Biochemist: The target is cell division protein ZapA from Bacteroidota: MEERSINVEVAGRAYPLTIHQAEEVNVRRAVDEINESMARFKAGFPLTDKQDLLAMAALEVTVRALNSNAARQEAEAAAALVEEIDRMLGDLRS

The starting minibinder is: SIKIKFDDDDDDDDDLFDAKMLAETLVIFLAAESGKLSSEIIEAVEKALNAKTKKEVEEAANEALDLI

Computed backbone of the complex, before any changes:
Amino acid sequence: MEERSINVEVAGRAYPLTIHQAEEVNVRRAVDEINESMARFKAGFPLTDKQDLLAMAALEVTVRALNSNAARQEAEAAAALVEEIDRMLGDLRS
Amino acid sequence: SIKIKFDDDDDDDDDLFDAKMLAETLVIFLAAESGKLSSEIIEAVEKALNAKTKKEVEEAANEALDLI
Repeated sequence: MEERSINVEVAGRAYPLTIHQAEEVNVRRAVDEINESMARFKAGFPLTDKQDLLAMAALEVTVRALNSNAARQEAEAAAALVEEIDRMLGDLRS
Repeated sequence: SIKIKFDDDDDDDDDLFDAKMLAETLVIFLAAESGKLSSEIIEAVEKALNAKTKKEVEEAANEALDLI
């Protein structure tokens, strides 16, 4: 079993995670998204305390992830339909 | 699979809040990236957000992560 323990830092606090080696890239991406979002909110709202910044970042990352998931699935379906219509139109022009 | 382990030291309100935010965001991000977001995962995340201890948050989050 290729599980490993890593420590990730979120909002200045370290959290130990046990992950499969193949999952490490995505886990670190998630952590980076949270911390980058907090930094952006801190730059825009410098008097906001850390707990509020974390909640704002969690909301932004969550909404972005949900929209991206839905948009990806819809785009894949739409692209397939467009290609089918394009094939049909190509047949009419020949 | 992924497992989160929180320290069992202190369960003050700030520590619990931070654990909930990490668990919710990590699970939703990973589920969305893998295309496996489901009502079962959302229900487990809601359970984590309503938990009263870090241990309960950990358990609910890991329940969701097992579905990814």

Structural biologist: All the structures and binding changes here are computed from predicted interfaces, and none is measured.

Biochemist: What does I28L/F29Q do to the binder?

Structural biologist: Predicted affinity decreases, so the starting design remains the current lead. Both sites are in the binder's first helix. Leu28 keeps the target's Thr62 but trades Leu66 for Leu81, while Gln29 loses phenylalanine's contact with target Arg29. The binder also shifts. A flexible amide probably covers this helical surface less well than a ring.

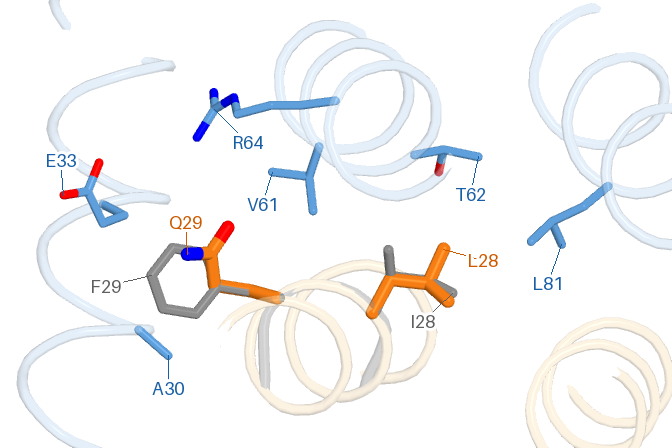
I28L/F29Q near target Ala30, Glu33, Thr62 and Leu81, with old side chains gray, new ones orange and target residues blue. Here and below, any dashes link polar atoms that lie close in one sampled model; some don't hold up in repeat predictions, and the text doesn't count them.

Biochemist: How about I2K/F29E?

Structural biologist: It is expected to be a much weaker binder, with no reliable placement on the target. Ile2, in the binder's strand, normally nestles against target Ile19, Glu23 and Val27. Both mutations put charge into hydrophobic packing sites, and Glu29 might also repel the target's Glu33.

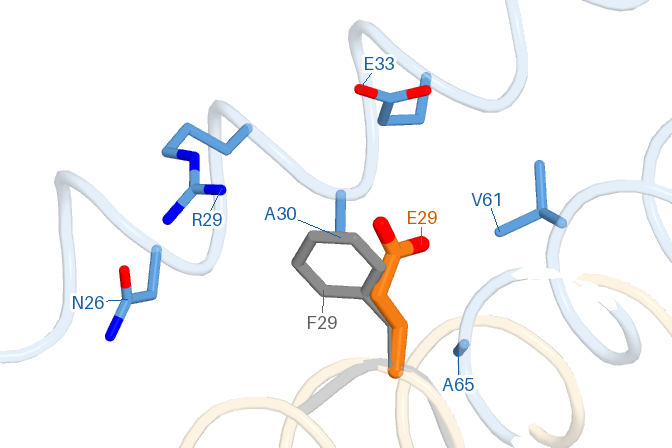
F29E among target Arg29, Ala30 and Glu33.

Biochemist: And I4T/E24H?

Structural biologist: Predicted affinity decreases sharply, and the binding geometry becomes uncertain. In the current lead, Ile4 rests on target strand residue Leu17, and helical Glu24 hydrogen-bonds to target Thr62. Threonine offers less nonpolar surface, and histidine may fit poorly, but I can't separate their effects.

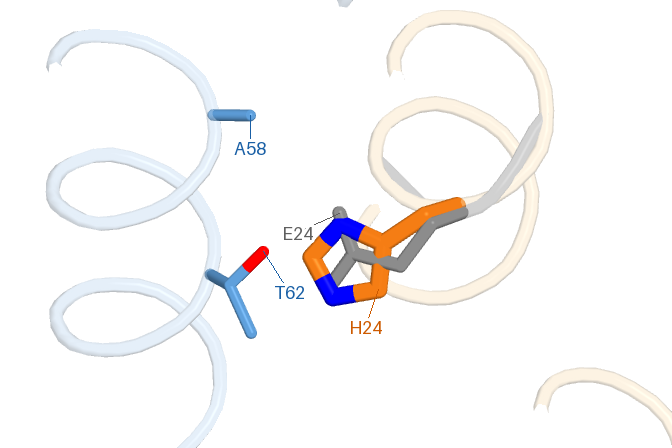
E24H beside target Ala58 and Thr62.

Biochemist: What happens with S1V/M21V?

Structural biologist: That is predicted to be harmful. The binder's terminal Ser1 makes backbone hydrogen bonds to target His20 and Glu23, which Val1 only grazes. In the helix, Met21 spans target Leu54, Ala55 and Ala58, whereas the shorter Val21 reaches just Leu54. Binder Lys5 also loses its backbone bond to target Pro16.

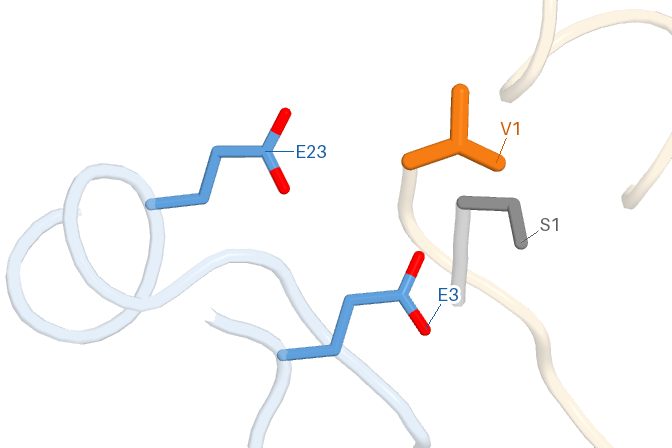
S1V near target Glu3 and Glu23.

Biochemist: What about S1H/I2E?

Structural biologist: The pair is expected to reduce affinity. His1 retains a backbone bond to target His20, but Glu2 gives up isoleucine's packing with target Ile19 and Val27 and puts negative charge beside target Glu23. That repulsion may explain why the binder shifts.

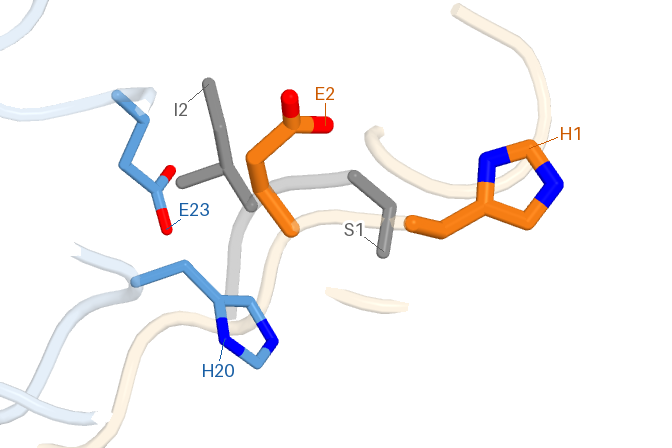
S1H/I2E beside target His20 and Glu23.

Biochemist: How does K3N/E24Q/I28S fare?

Structural biologist: A large decrease in affinity is predicted, without a trustworthy bound structure. Binder Lys3 pairs with target Thr18 through its backbone, and asparagine is less inclined to form strands. Gln24 could still hydrogen-bond, but Ser28 removes much of the side chain that covers target Thr62 and Leu66.

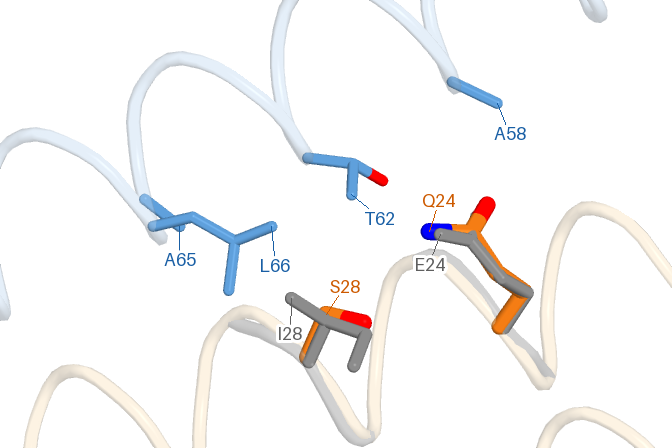
E24Q/I28S facing target Ala58, Thr62, Ala65 and Leu66.

Biochemist: And S1D/F29R?

Structural biologist: This mutant is predicted to bind far more weakly, and its position is unresolved. Asp1 would bring an acid near the target's Glu23. Arginine at binder position 29 might attract target Glu33, but it also faces target Arg29 and sacrifices the aromatic ring.

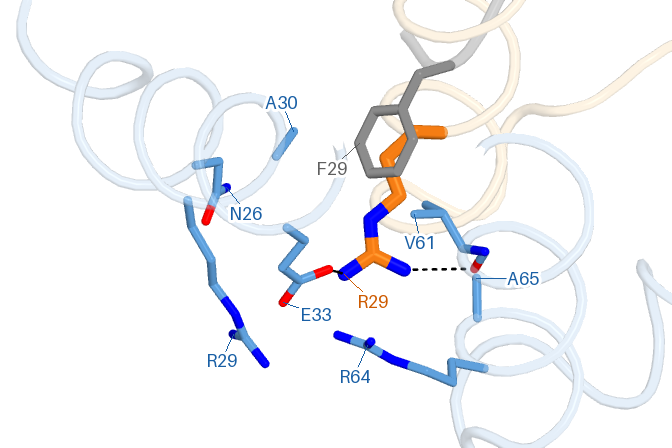
F29R surrounded by target Arg29, Ala30, Glu33 and Val61.

Biochemist: What does I28V/E33D change?

Structural biologist: Predicted affinity is essentially unchanged, and the current lead stays. Val28 only brushes target Thr62 and its neighbors, and Asp33 loses the salt bridge that binder Glu33 makes with target Arg29. New contacts from binder Phe17 to target Met88 and Leu92 might compensate, though they also appear in mutants predicted to be weaker.

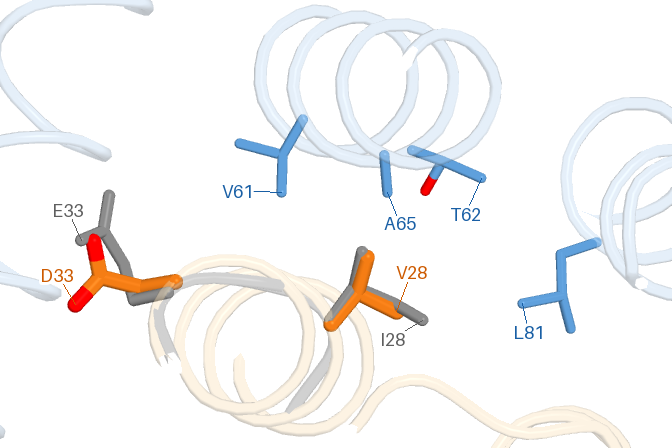
I28V/E33D, with target Val61, Thr62, Ala65 and Leu81 drawn.

Biochemist: How about S1K/L22Y/G35Y?

Structural biologist: These are predicted to be very harmful, leaving no dependable pose. The binder's helical Leu22 lies against target Tyr15, and its loop residue Gly35 skims target Asn69 and Arg72. Tyrosine could crowd either site or restrict the loop, while Lys1 changes the terminus that bonds to target His20.

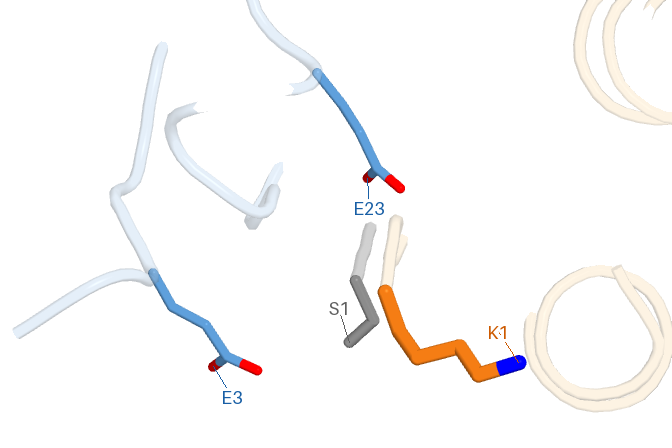
S1K near target Glu3 and Glu23.

Biochemist: And F17R/E24M/E33A?

Structural biologist: Expect a much weaker binder, with uncertain docking. The binder's helix loses the Phe17 ring from beside target Gln51 and Ala55, along with the acids that engage target Thr62 and Arg29. Any of these could contribute.

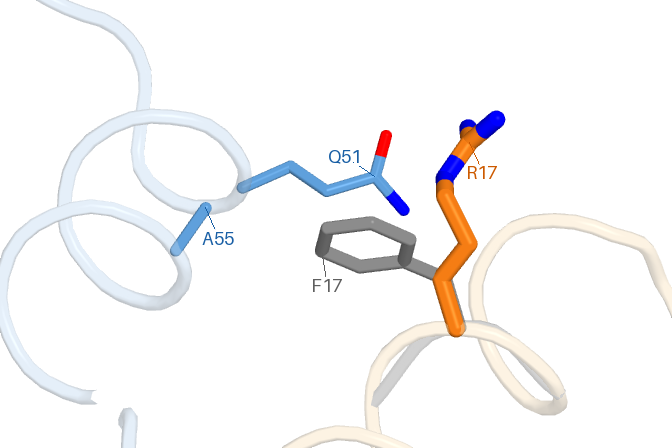
F17R next to target Gln51 and Ala55.

Biochemist: What comes of S1R/K3H/L37T?

Structural biologist: Predicted affinity decreases. Arg1 keeps a backbone bond to target Glu23 but not His20, and binder positions 3 and 5 lose their backbone bonds to target Thr18 and Pro16. Loop residue Thr37, like leucine before it, only skims target Leu66 and Asn69, so frayed strand pairing seems the likelier cause.

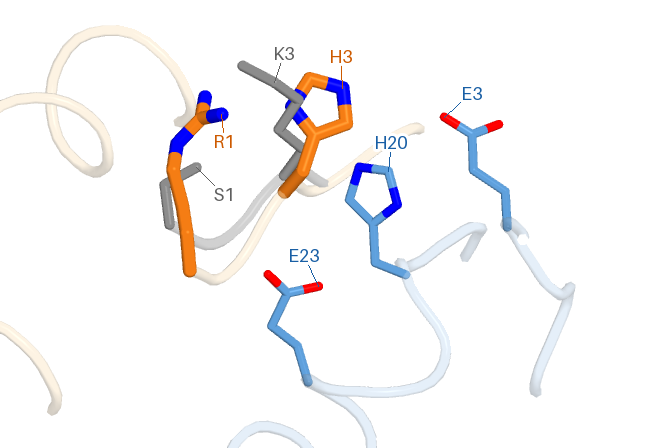
S1R/K3H near target Glu3, His20 and Glu23.

Biochemist: What about F6I/I28T?

Structural biologist: This is expected to enhance affinity, and it becomes the current lead. Ile6, just past the binder's strand, has less contact with target Tyr15 than phenylalanine does, while Thr28 keeps target Thr62 and Leu66. Elsewhere, binder Lys5, Asp18 and Leu22 gain packing with target Pro16, Arg13 and Val10, respectively. The smaller side chains may let the binder settle more closely there.

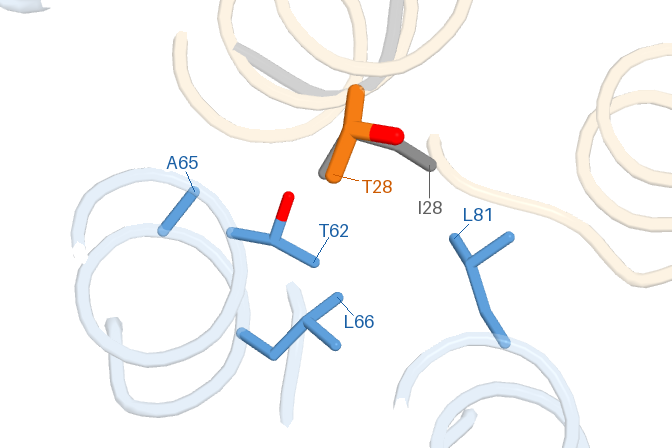
I28T against target Thr62, Ala65 and Leu66.

Biochemist: On that background, what does T28I/E33Q do?

Structural biologist: It is predicted to be harmful. The restored Ile28 contacts target Thr62 but misses Leu66, and Gln33 exchanges the salt bridge with target Arg29 for a hydrogen bond to target Asn26. Threonine may fit better here, but the lost charge confounds the comparison.

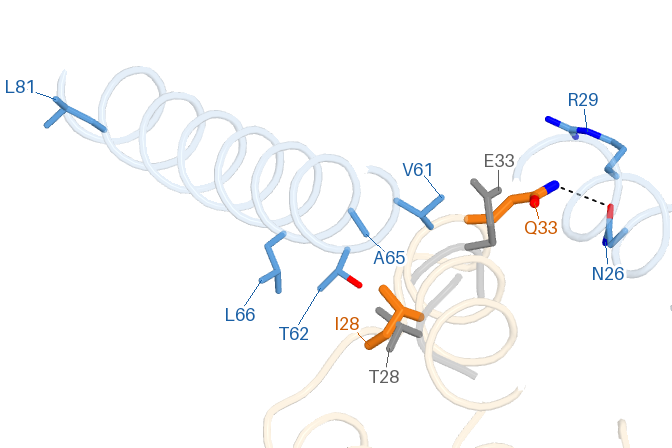
T28I/E33Q among target Asn26, Arg29, Thr62 and Leu66.

Biochemist: And E24M/S39Y?

Structural biologist: Affinity is predicted to fall steeply. Met24 leans on target Ala58 instead of hydrogen-bonding to Thr62, and binder Leu22 loses target Val10. Position 39, in the binder's second helix, has no persistent target contact either way. These contacts don't readily explain so large a drop.

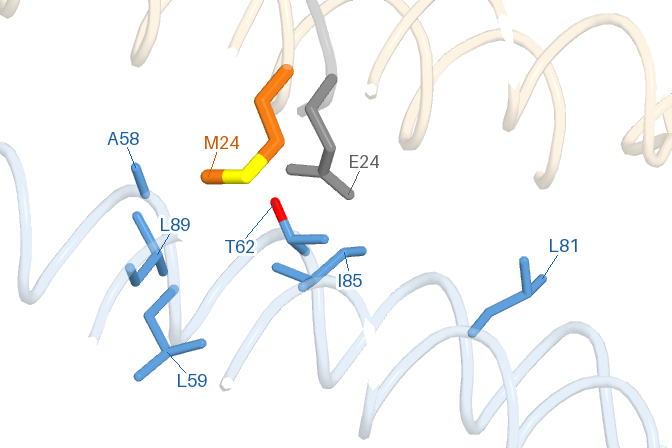
E24M near target Ala58, Leu59 and Thr62.

Biochemist: How does D15E/E24A/F29Y do?

Structural biologist: It is expected to be a stronger binder and takes over as the current lead. In the first helix, Glu15 preserves the salt bridge to target Arg13, and Tyr29 keeps a ring against target Arg29, Ala30 and Glu33. Ala24 makes no lasting contact, so the hydrogen bond to target Thr62 appears dispensable; methionine's trouble there may be bulk. Binder Met21 gains target Ala58, and the second helix meets target Ala78 and Ile85. No single mutation can take the credit.

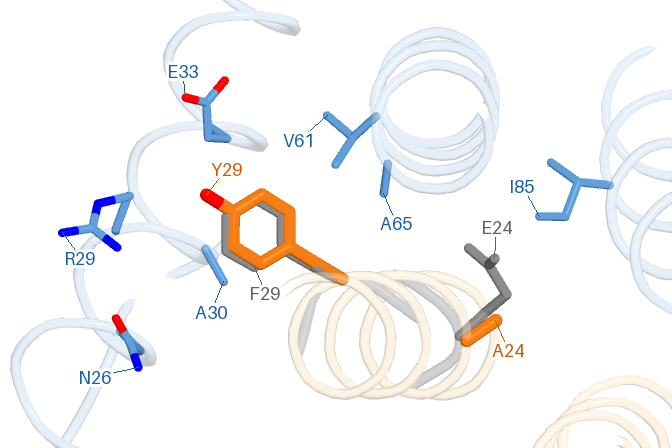
E24A/F29Y, with target Arg29, Ala30, Glu33 and Ile85 drawn.

Biochemist: What about D7P/I42Y?

Structural biologist: Predicted affinity increases, making this the current lead. Pro7 touches target Pro16, where aspartate has no steady contact, and may stiffen the binder's loop. Tyr42, in the second helix, gives up isoleucine's contacts with target Glu74, Ala77 and Ala78 and just grazes Leu66. Meanwhile, binder Thr28 and Tyr29 gain packing with target Thr62 and Val61, which may outweigh that loss.

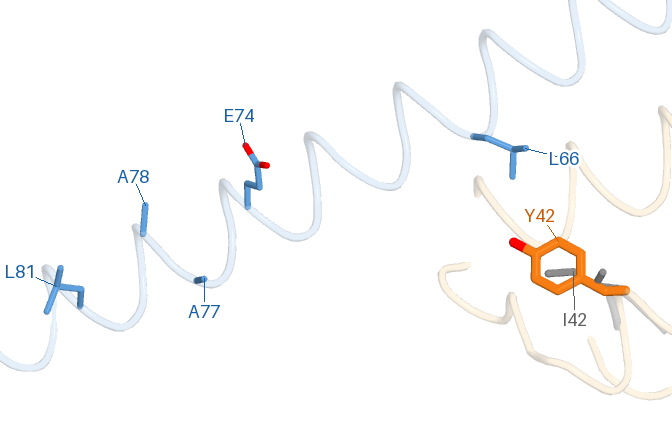
I42Y near target Leu66, Glu74, Ala77 and Ala78.

Biochemist: And F17M/T28S/L30K?

Structural biologist: That is expected to reduce affinity greatly, and no credible pose emerges. Met17 removes the ring beside target Gln51, Ser28 drops a methyl group near target Thr62 and Leu66, and Lys30 puts charge where leucine meets target Asn26 and Val27. Each plausibly erodes the helix's packing.

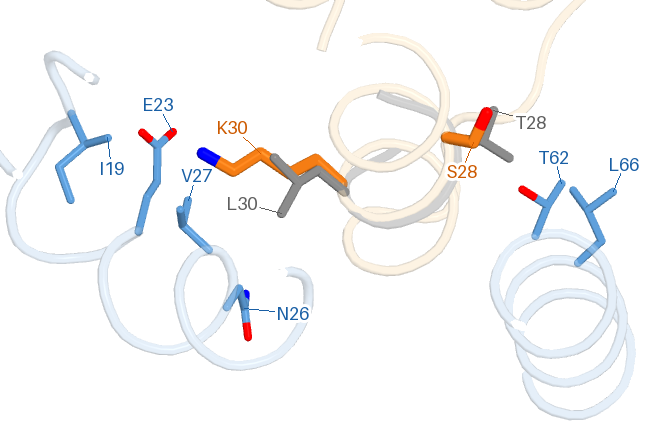
T28S/L30K facing target Asn26, Val27, Thr62 and Leu66.

Biochemist: What does K3L/I4Q do?

Structural biologist: It is predicted to be severely harmful, with the binding mode in doubt. Leu3 could in principle keep the backbone bond to target Thr18, but Gln4 puts a polar amide against target Leu17. Like the earlier threonine mutant, this suggests position 4 needs hydrophobic bulk, though neither isolates it.

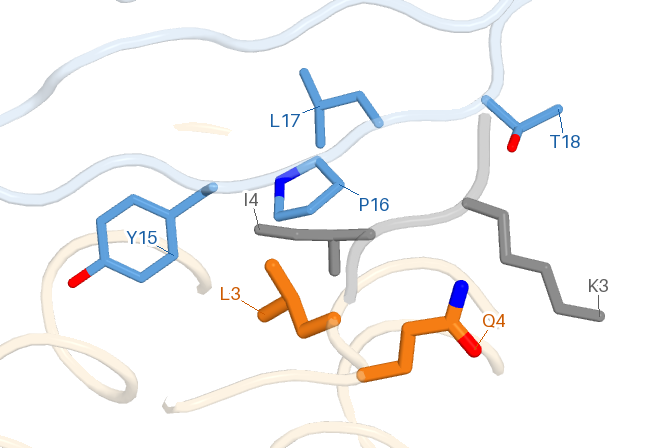
K3L/I4Q alongside target Tyr15, Pro16, Leu17 and Thr18.

Biochemist: Which design is best overall?

Structural biologist: The one carrying F6I/D7P/D15E/E24A/I28T/F29Y/I42Y, which has a confidently modelled interface and far higher predicted affinity than the start: SIKIKIPDDDDDDDELFDAKMLAATLVTYLAAESGKLSSEIYEAVEKALNAKTKKEVEEAANEALDLI

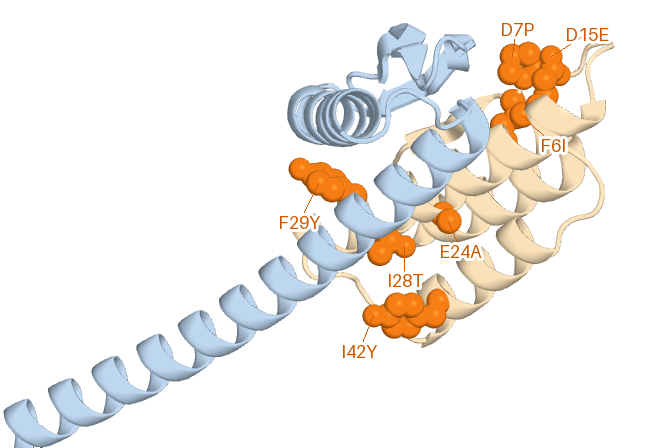
The whole final complex, with the target pale blue, the binder pale orange and side chains that differ from the start as orange spheres.

Biochemist: So what does this target want from a binder?

Structural biologist: The predictions favor a paired strand and a closely fitting helix, although the mutations all come in groups, so individual preferences are inferences. The binder's strand should keep backbone bonds from positions 3 and 5 to target Thr18 and Pro16, with hydrophobic Ile2 against target Ile19 and Val27, and Ile4 against target Leu17. Proline suits the loop at position 7.

Along the binder's helix, they favor acids at 15 and 18 for target Arg13, Phe17 beside target Gln51, a long nonpolar Met21 across target Leu54, Ala55 and Ala58, and leucines at 22 and 30. Binder Thr25 fits among target Ile34, Ala58 and Val61, and Ala32 against target Ala65 and Asn69. Position 24 can be as small as alanine, 28 suits a compact branched residue such as threonine, and 29 wants an aromatic ring.

They disfavor replacing the binder's Ser1, charge at 2, 29 or 30, polar residues at 4, histidine, glutamine or methionine at 24, and trimming 28 to serine.